Client: The target is an isochorismatase-like domain-containing protein.

Target sequence: MTHPFADAVEPARVAPGRTALLLIDFSNDFVDPAGKAATVGKRDVSHAVSAIANARRLLQAARASGVTVIHCLHTTLPDGRSDSPVWRDARSRATYSATDICEDGTWGQQPVTALAPEGGDLIVKKYRYGAFTGTELELVMRSVGIGSVVCAGVSTNVCVDTTAREAFAREISVHIAHDACASWDMALHEASLLTAAQRFAVVADTSAFETAWSAPTSEGIR

Starting minibinder sequence: NPELERRLEELADRGNSFAKELDDAARKGENPPKVKEVYAIMGVFFNALFKAEDTKSDEIKSEAADIMEKALAAAQALFYSKN

Here is the predicted structure of the unmutated complex.
């Protein structure tokens, strides 16, 4: 299986002053062995291990280079207050997840410790698959001059894919660190990344973004 | 402690290279039957690395390096095994 990933990323495409790193749904309920995806949904979360390690490297590089970090975190409001009939119907067809997964105010909704927010990071609570739908994400990005995103997260083919497509539809330059993304289904993971690389995103290894953010620029001096 | 920091960096590089090899094998459909166990052991490796990165204690860093070394060796042994 082969996909058209980029070997390198031009530093200008992801210049720190205009780029956000989106960390999508790296929450305890989705990826921790004690979280509800594993304990209630019976999902194998072991594939997230490498993605979290790569996302942590990406996060450290972003902070060191002045890239805006945004934690996009799925949130369920108590008593079904965030659930529409369409949303409940879609979730009822799945063989996973607890109806209260990532409930607001719980450990399950928080990012994993390896990717803990720090001062300067932004947090956006989301209530659907895409991080732009019904959130302040676009407003925040416009306010600080962000025109480019680097996406990392879970799942590759749902929340990452939807967010990337939402960004593209808003005329934002989209990049995906594929090795910092994970999915419950490897075939769907690969199909999503192939489609993105063909149609709307630059898809590359975490190391390509680390390299692009490490490159010296004549414009970035002092 | 420069020796300890060098050891941690070398272990991190080796672990990241092996994780990349794991992911490449998965993409090619070449995973061994016990690949879930390999990923679980690498979870132990990376948790130790993160703990070492988050502390100033040389004792905790040294303990983490020992854990990383043993976990990586065990994961690689299991991954390359023909069992």
């Amino acid at each position: 299986m082969t996909h058209p990933f980029a070997d390198a990323v031009e530093p200008a495409r992801v210049a720190p002053g205009r780029t956000a790193l989106l960390l999508i749904d790296f929450s305890n309920d989705f990826v921790d062995p004690a979280g509800k995806a594993a304990t209630v949904g019976k999902r194998d979360v072991s594939h997230a291990v490498s993605a979290i390690a790569n996302a942590r490297r990406l996060l450290q590089a972003a902070r060191a280079s002045g890239v805006t970090v945004i934690h996009c975190l799925h949130t369920t409001l108590p008593d079904g207050r965030s659930d529409s009939p369409v949303w409940r119907d879609a979730r009822s067809r799945a063989t996973y997840s607890a109806t209260d997964i990532c409930e607001d105010g719980t450990w399950g909704q928080q990012p994993v410790t390896a990717l803990a927010p720090e001062g300067g990071d932004l947090i956006v609570k989301k209530y659907r698959y895409g991080a732009f739908t019904g959130t302040e994400l676009e407003l925040v990005m416009r306010s600080v001059g962000i025109g480019s995103v680097v996406c990392a997260g879970v799942s590759t083919n749902v929340c990452v894919d939807t967010t990337a497509r939402e960004a593209f539809a808003r005329e934002i330059s989209v990049h995906i660190a594929h090795d910092a993304c994970a999915s419950w289904d490897m075939a769907l993971h690969e199909a999503s990344l192939l489609t993105a690389a063909q149609r709307f995103a630059v898809v590359a290894d975490t190391s390509a973004f680390e390299t692009a953010w490490s490159a010296p620029t004549s414009e970035g001096i002092r | 402690n420069p020796e300890l920091e060098r050891r941690l960096e070398e272990l991190a590089d080796r672990g990241n290279s092996f994780a990349k090899e794991l992911d490449d094998a998965a993409r090619k459909g070449e995973n061994p039957p016990k690949v879930k166990e390999v990923y679980a052991i690498m979870g132990v490796f990376f948790n130790a690395l993160f703990k070492a990165e988050d502390t100033k204690s040389d004792e905790i860093k040294s303990e983490a390096a020992d854990i990383m070394e043993k976990a990586l060796a065990a994961a690689q042994a299991l991954f390359y095994s023909k069992n």

Consultant: Every structure and binding effect discussed here is a computational prediction, not a measurement.

Client: Should I expect Arg27→Pro + Tyr39→Phe + Glu53→Lys in the binder to boost binding?

Consultant: No, expect a steep decline. In the starting binder, Arg27 rests against target Glu190, Tyr39 against target Ser46 and His47, and Glu53 forms a salt bridge with target Arg56. The mutant has no reliable docked position. Proline may disrupt the first helix, and lysine may repel Arg56.

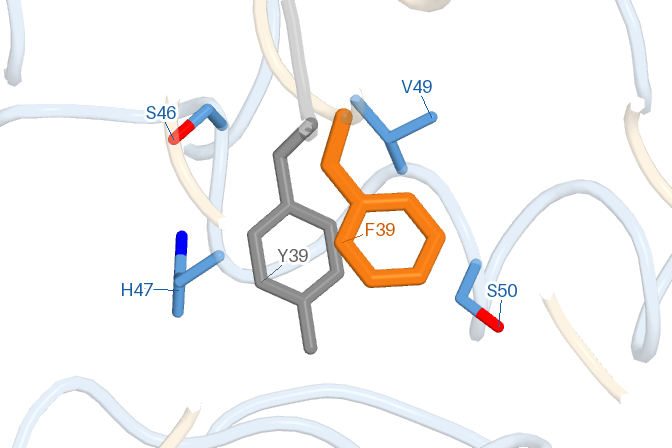
Tyr39→Phe near target Ser46, His47, Val49 and Ser50, with the old side chain gray, the new one orange and target residues blue. Each close-up shows one of several predicted models, with close polar atoms joined by dashes; the text follows the consensus of the predictions, so the two can differ.

Client: Does Asn16→Asp + Tyr39→Thr + Phe50→Glu make this a weaker binder in the predictions?

Consultant: Yes, predicted binding is far weaker, and the placement is uncertain. Binder Phe50 normally lies against target Ala53, Arg56 and Ala114, where a carboxylate probably suits the alanines poorly. The binder also loses its Tyr39 ring, while the replaced Asn16 only grazes target Arg57.

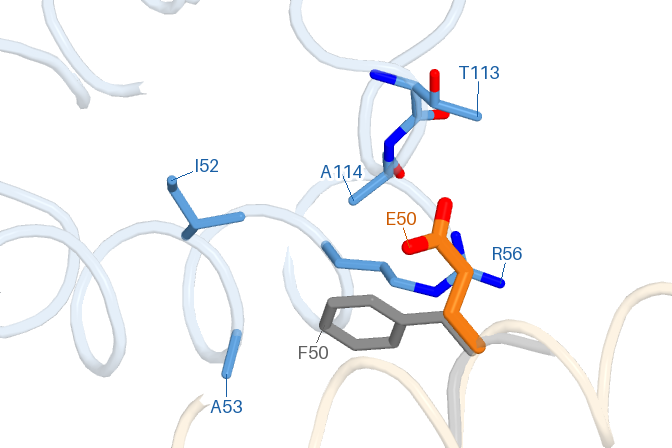
Phe50→Glu, overlaid on the earlier pose, near target Ala53, Arg56 and Ala114.

Client: Is complex formation favoured or disfavoured by Gly43→Asn + Phe46→Ile?

Consultant: Strongly disfavoured, by prediction. Binder Gly43 just reaches target Val49, and binder Phe46 covers that valine and target Ala53. No dependable complex emerges for the mutant. Asparagine may be too large and polar here, and isoleucine may not cover what the ring does.

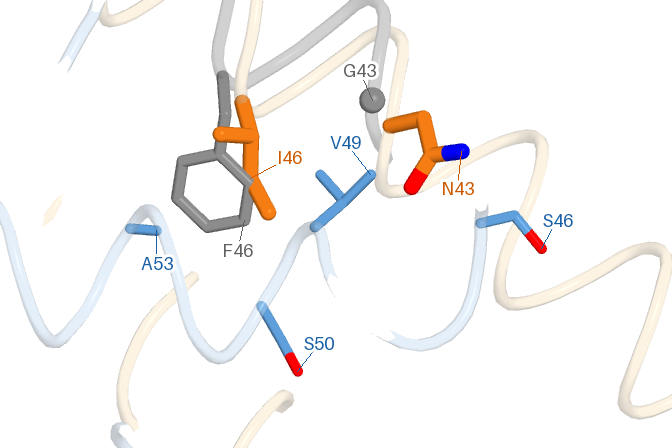
Phe46→Ile + Gly43→Asn beside target Ser46, Val49, Ser50 and Ala53.

Client: How does Arg27→Lys + Tyr39→His compare with the baseline in predicted affinity?

Consultant: It is predicted to fall far short. The original side chains meet target Glu190, Ser46 and His47, but their replacements cannot be placed with confidence. Keeping a positive charge and a ring is apparently not enough.

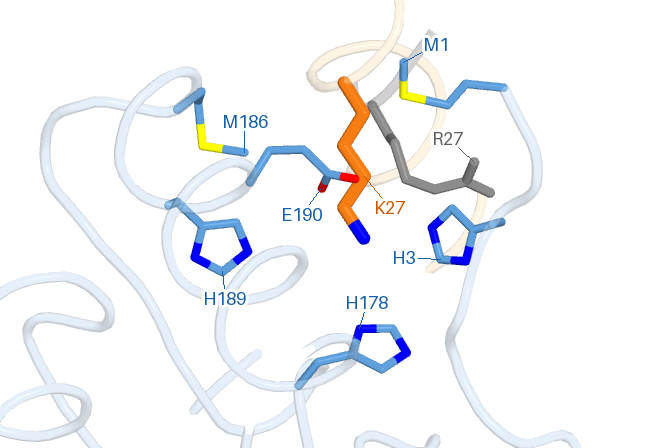
Arg27→Lys near target His3, Met186, His189 and Glu190.

Client: Should Arg27→Tyr + Gly43→Ala be considered a gain-of-binding mutant?

Consultant: Yes, it gains predicted binding and becomes the baseline. Binder Tyr27 keeps the contact with target Glu190 and adds His189. Binder Ala43 sits snugly against target Val49, which glycine hardly reaches. Its methyl group may fill a gap and steady the second helix, though either mutation could supply the gain.

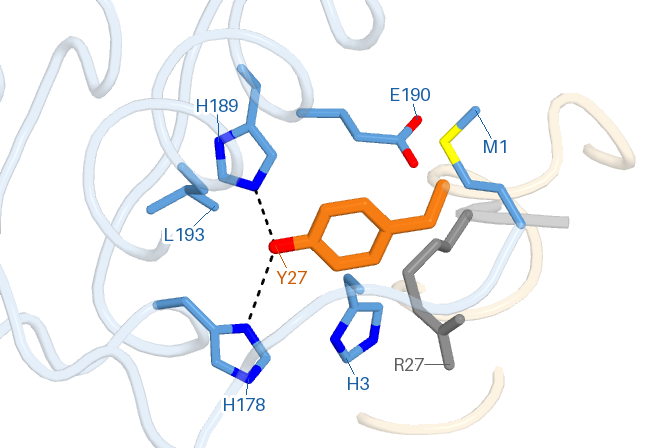
Arg27→Tyr near target His3, His189, Glu190 and Leu193.

Client: What's Asn16→Phe + Ser17→Asp likely to do to binding?

Consultant: Likely enhance it, the predictions say, so both join the baseline. Where asparagine only brushes target Arg57, binder Phe16 lies across target Ala53, Asn54 and Arg57. Binder position 17 makes no lasting contact before or after, so the ring is the plausible contributor, but it is not tested alone.

Elsewhere, binder Tyr27, Ala43 and Phe46 pick up target His3, Ser46 and Ser50, respectively. Binder Asp23, Lys36 and Tyr39 let go of target Ser50, Asp44 and Ser46.

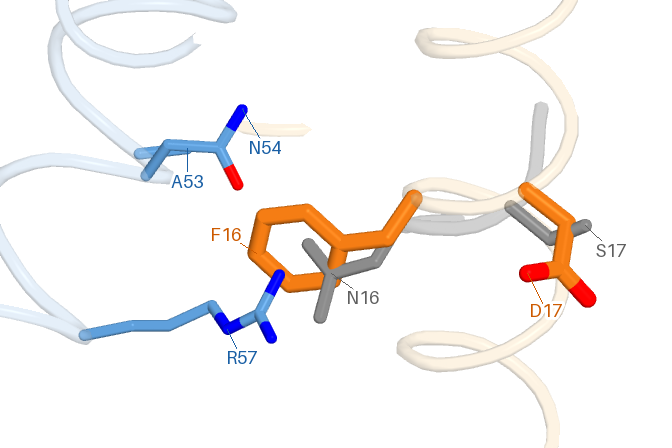
Asn16→Phe + Ser17→Asp with target Ala53, Asn54 and Arg57.

Client: Should I expect Phe16→Gln + Ala43→Tyr to boost binding?

Consultant: No, expect a large decline. Binder Gln16 keeps only target Arg57, giving up Ala53 and Asn54. Binder Tyr43 retains target Ser46 and Val49 and reaches the target's Pro33, while binder Lys36 regains target Asp44. Those additions apparently cannot offset the lost phenyl ring, or tyrosine is too bulky for its site.

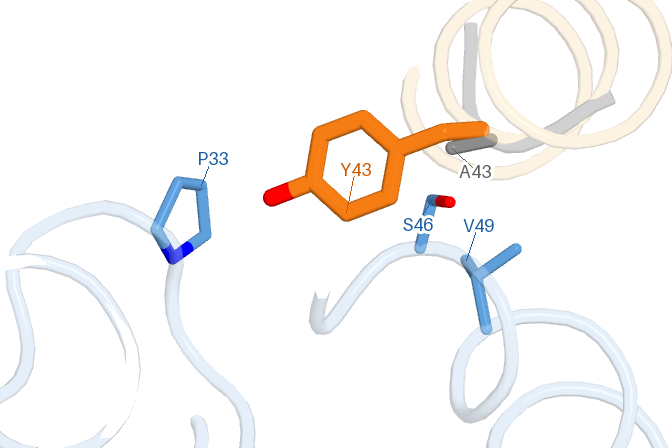
Ala43→Tyr beside target Pro33, Ser46 and Val49.

Client: Is Tyr27→Lys + Tyr39→His + Phe50→Met predicted to make a weaker binder?

Consultant: Yes, it is modelled as weaker. Binder Lys27 forms a salt bridge with target Glu190 but loses His3. Binder His39 still meets target His47, and binder Met50 keeps target Ile52, Ala53 and Arg56 but loses Ala114. The new charge pair seems not to repay the lost packing.

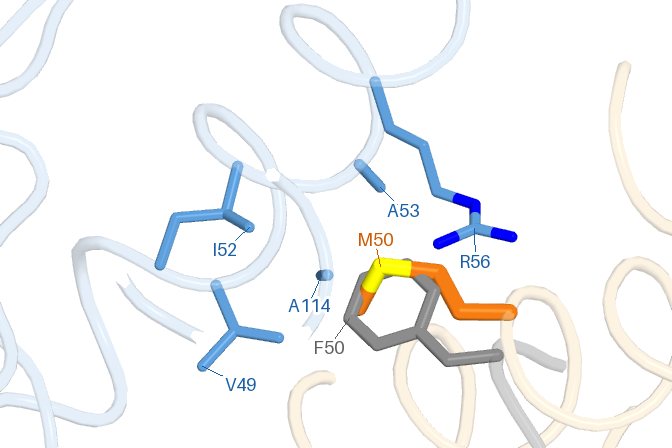
Phe50→Met near target Ile52, Ala53, Arg56 and Ala114.

Client: Is complex formation favoured or disfavoured by Phe16→Val + Phe46→Tyr?

Consultant: Heavily disfavoured in the predictions, with no trustworthy bound arrangement. Valine is probably too short to span the patch under binder Phe16. Binder Phe46 sits against target Val49, Ser50 and Ala53, where an added hydroxyl might lack room or a partner.

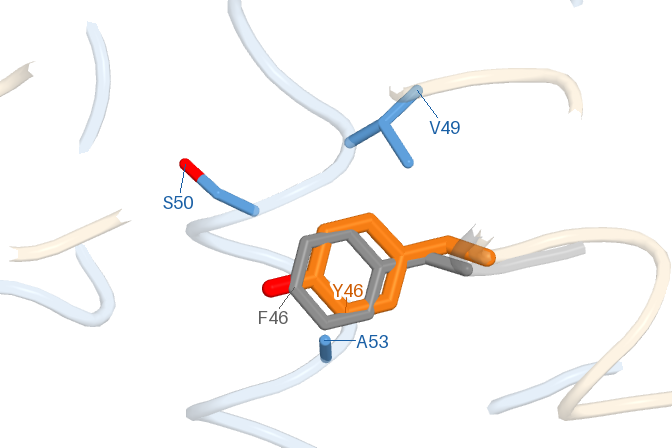
Phe46→Tyr beside target Val49, Ser50 and Ala53.

Client: How does Tyr27→Arg + Ala43→Gly compare with the baseline in predicted affinity?

Consultant: Its computed affinity falls short. Binder Arg27 keeps tyrosine's contacts with target His3 and Glu190, adds a hydrogen bond to the former and a salt bridge to the latter, and reaches target Phe5. Binder Gly43, however, scarcely meets target Ser46 and Val49, which alanine rests on. That suggests the methyl group matters, although this double reversion cannot prove it.

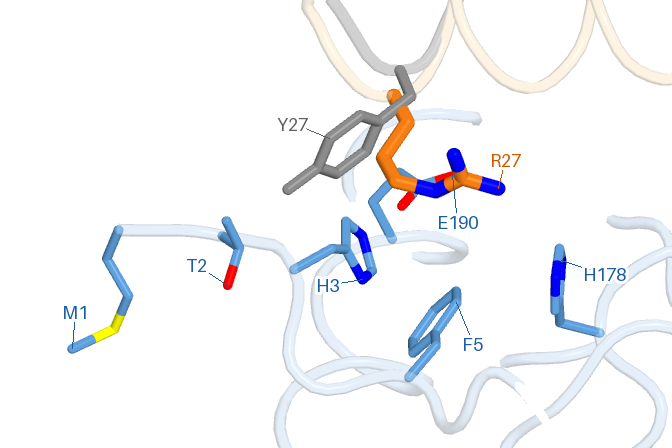
Tyr27→Arg near target His3, Phe5 and Glu190.

Client: Should Pro33→Glu + Ala64→Ser + Glu69→Gln be considered a gain-of-binding mutant?

Consultant: Yes, it is predicted to gain binding, and all three enter the baseline. None of these binder positions steadily touches the target, before or after, so their contacts do not explain it. The binder does shift: its Asp23 regains a hydrogen bond to target Ser50, and its Lys36 returns to target Asp44. Binder Tyr27 exchanges target His3 and Glu190 for Met186, and binder Ala43 leaves target Ser46.

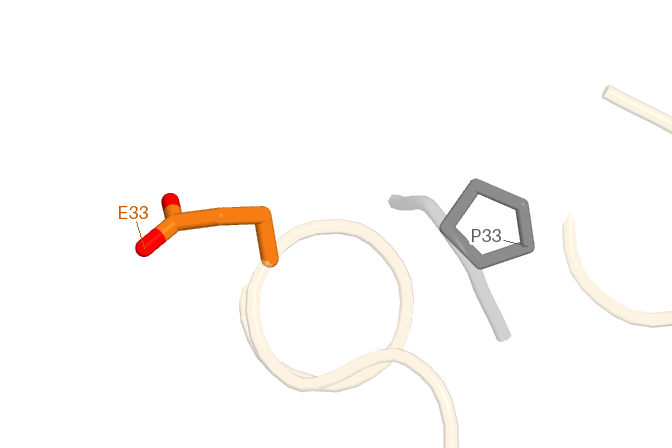
Pro33→Glu, with the old binder overlaid on the new pose and no target residue close enough to draw.

Client: What's Phe16→Val + Asp23→Thr + Met42→Ile likely to do to binding?

Consultant: Likely diminish it greatly, and the predicted complex is unreliable. The binder gives up the Phe16 ring and the Asp23 carboxylate that bonds to target Ser50, while its Met42 only skims target Val49. All three replacements are beta-branched, which may also destabilise the helices.

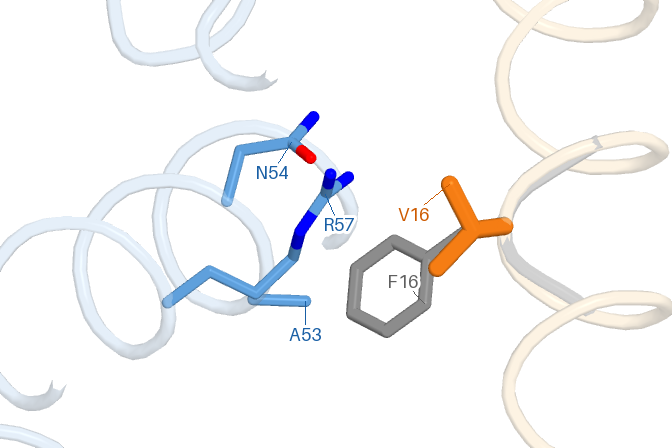
Phe16→Val, overlaid on the earlier pose, beside target Ala53, Asn54 and Arg57.

Client: Should I expect Met42→Tyr + Phe50→Glu + Glu53→Leu to boost binding?

Consultant: No, expect a severe decline, with no convincing fit. Binder Glu53 pairs with target Arg56 and hydrogen-bonds to target Gln60, and leucine can do neither. Binder Glu50 would again bring charge to target Ala53 and Ala114, probably a poor match. The effect of tyrosine at the marginal binder position 42 is unclear.

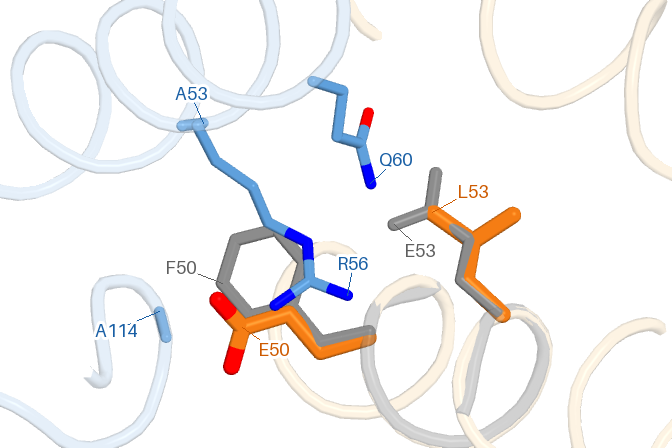
Phe50→Glu + Glu53→Leu, overlaid on the earlier pose, near target Ala53, Arg56, Gln60 and Ala114.

Client: Is Phe16→Trp + Lys20→Tyr + Asp23→His expected to make a weaker binder?

Consultant: Yes, a much weaker one is predicted, with no settled position on the target. Tryptophan may overfill the site of binder Phe16, and histidine may not reproduce binder Asp23's bond to target Ser50. Binder Lys20, salt-bridged to target Asp205 in the starting design, hardly reaches it in this baseline.

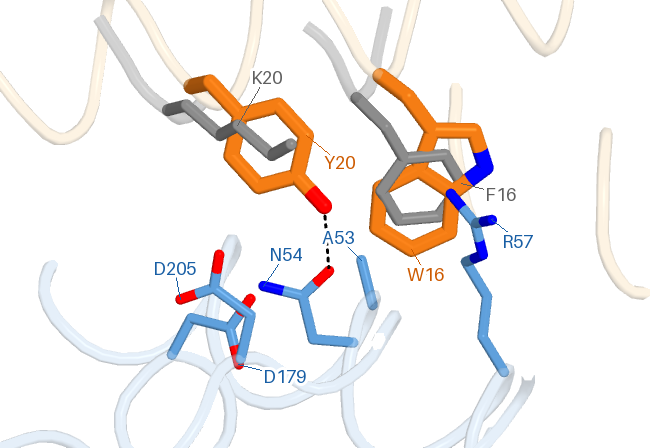
Phe16→Trp + Lys20→Tyr near target Ala53, Asn54, Arg57 and Asp205.

Client: Is complex formation favoured or disfavoured by Phe50→Ile + Glu53→Asp?

Consultant: Neither; predicted formation is about the same, and the baseline stays. Binder Ile50 keeps target Ala53, Arg56 and Ala114, and binder Asp53 keeps the links to target Arg56 and Gln60. Preserving hydrophobicity and charge appears sufficient here.

The pose shifts, bringing binder Asp23 and Ala26 onto target Met186 and moving binder Tyr27 from target His189 to Glu190. Binder Asp23 and Tyr39 lose target Ser50 and Ser46, respectively.

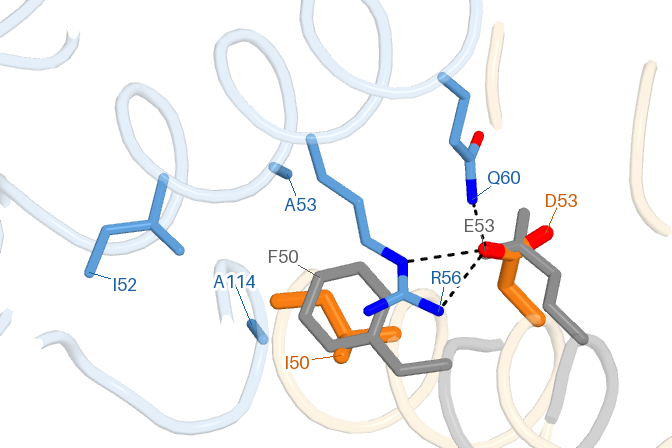
Phe50→Ile + Glu53→Asp near target Ala53, Arg56, Gln60 and Ala114.

Client: How does Phe16→Glu + Tyr27→Thr compare with the baseline in predicted affinity?

Consultant: It is computed to fall far short. Binder Glu16 offers a hydrogen bond to target Asn54 in place of broad ring packing. Binder Thr27 meets target Glu190 instead of Met186 and His189. Some packing appears elsewhere, but the hydrogen bonds to target Ser50 and Gln60 vanish. These polar replacements probably cover too little surface.

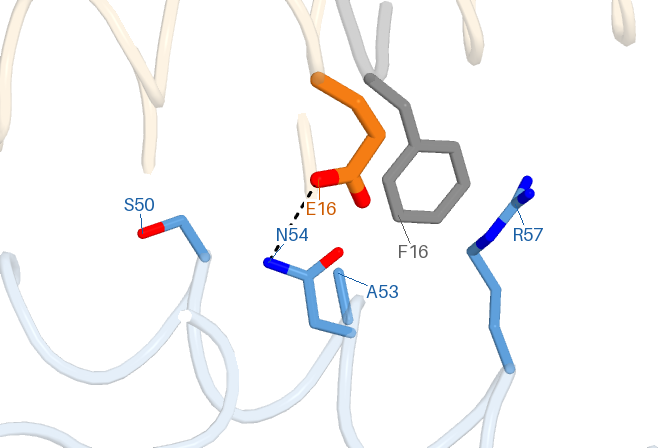
Phe16→Glu beside target Ser50, Ala53, Asn54 and Arg57.

Client: Should Lys36→Arg + Tyr39→Phe be considered a gain-of-binding mutant?

Consultant: No, it loses predicted binding. Binder Arg36 stays against target Asp44 and adds a salt bridge, binder Phe39 keeps target Ser46 and His47, and binder Tyr27 gains target His3 and Glu190. The contacts do not account for the loss, though the missing tyrosine hydroxyl may matter.

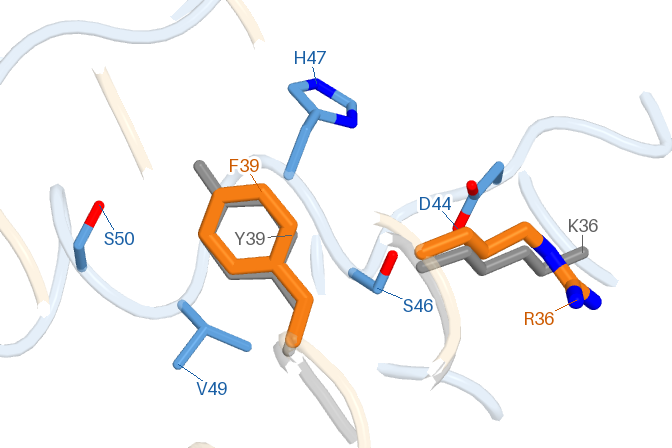
Tyr39→Phe + Lys36→Arg near target Asp44, Ser46 and His47.

Client: What's Phe16→Asp + Tyr39→Asn likely to do to binding?

Consultant: Likely diminish it sharply, with no credible docking predicted. Short polar groups replace the rings that cover target Ala53, Asn54 and Arg57 at one site and Ser46 and His47 at the other. Any attraction between aspartate and target Arg57 seems insufficient to compensate.

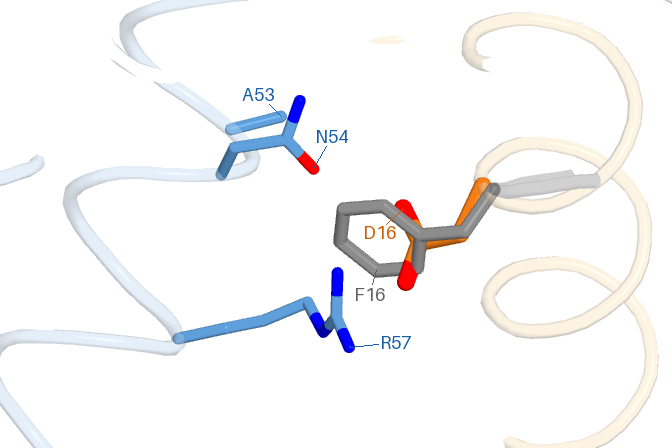
Phe16→Asp beside target Ala53, Asn54 and Arg57.

Client: Which design comes out best overall?

Consultant: The one carrying Asn16→Phe + Ser17→Asp + Arg27→Tyr + Pro33→Glu + Gly43→Ala + Ala64→Ser + Glu69→Gln. It is predicted to bind far better than the start, with a confidently modelled interface.

Final sequence: NPELERRLEELADRGFDFAKELDDAAYKGENPEKVKEVYAIMAVFFNALFKAEDTKSDEIKSESADIMQKALAAAQALFYSKN

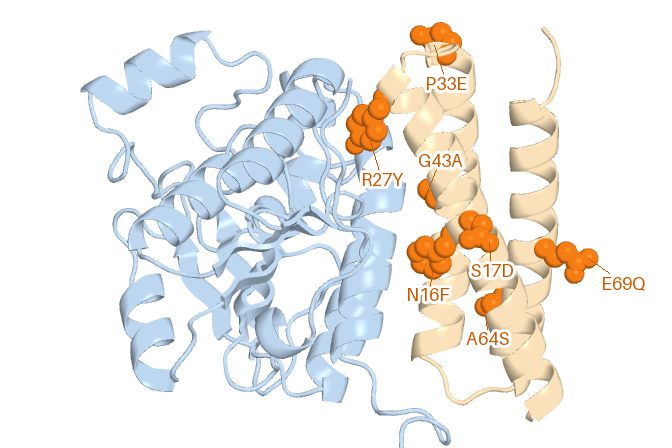
The whole final complex, with the target pale blue, the binder pale orange and side chains that differ from the start as orange spheres.

Client: What does this target want from a binder?

Consultant: The predictions favour nonpolar packing along the target helix bearing Val49 and Ala53, with polar partners around it. Every mutant combines changes, so preferences at single positions are inferences.

On the binder's first helix, they favour Phe16 over target Ala53, Asn54 and Arg57, Asp23 hydrogen-bonded to target Ser50, and Tyr27 against target Met186 and His189. On its second, they favour Lys36 beside target Asp44, Tyr39 on target Ser46 and His47, and a small Ala43 with an aromatic Phe46 on target Val49. Binder position 50 suits a hydrophobe reaching target Ala114, and acids at binder positions 53 and 54 pair with target Arg56. Isoleucine at 50 together with aspartate at 53 serves about as well as phenylalanine with glutamate.

In the binder, the predictions argue against replacing Phe16, Tyr39 or Phe46, even with similar rings. They also disfavour glutamate at 50, losing the acid at 53, and either glycine or a large side chain at 43. An extra salt bridge is no assurance of stronger predicted binding.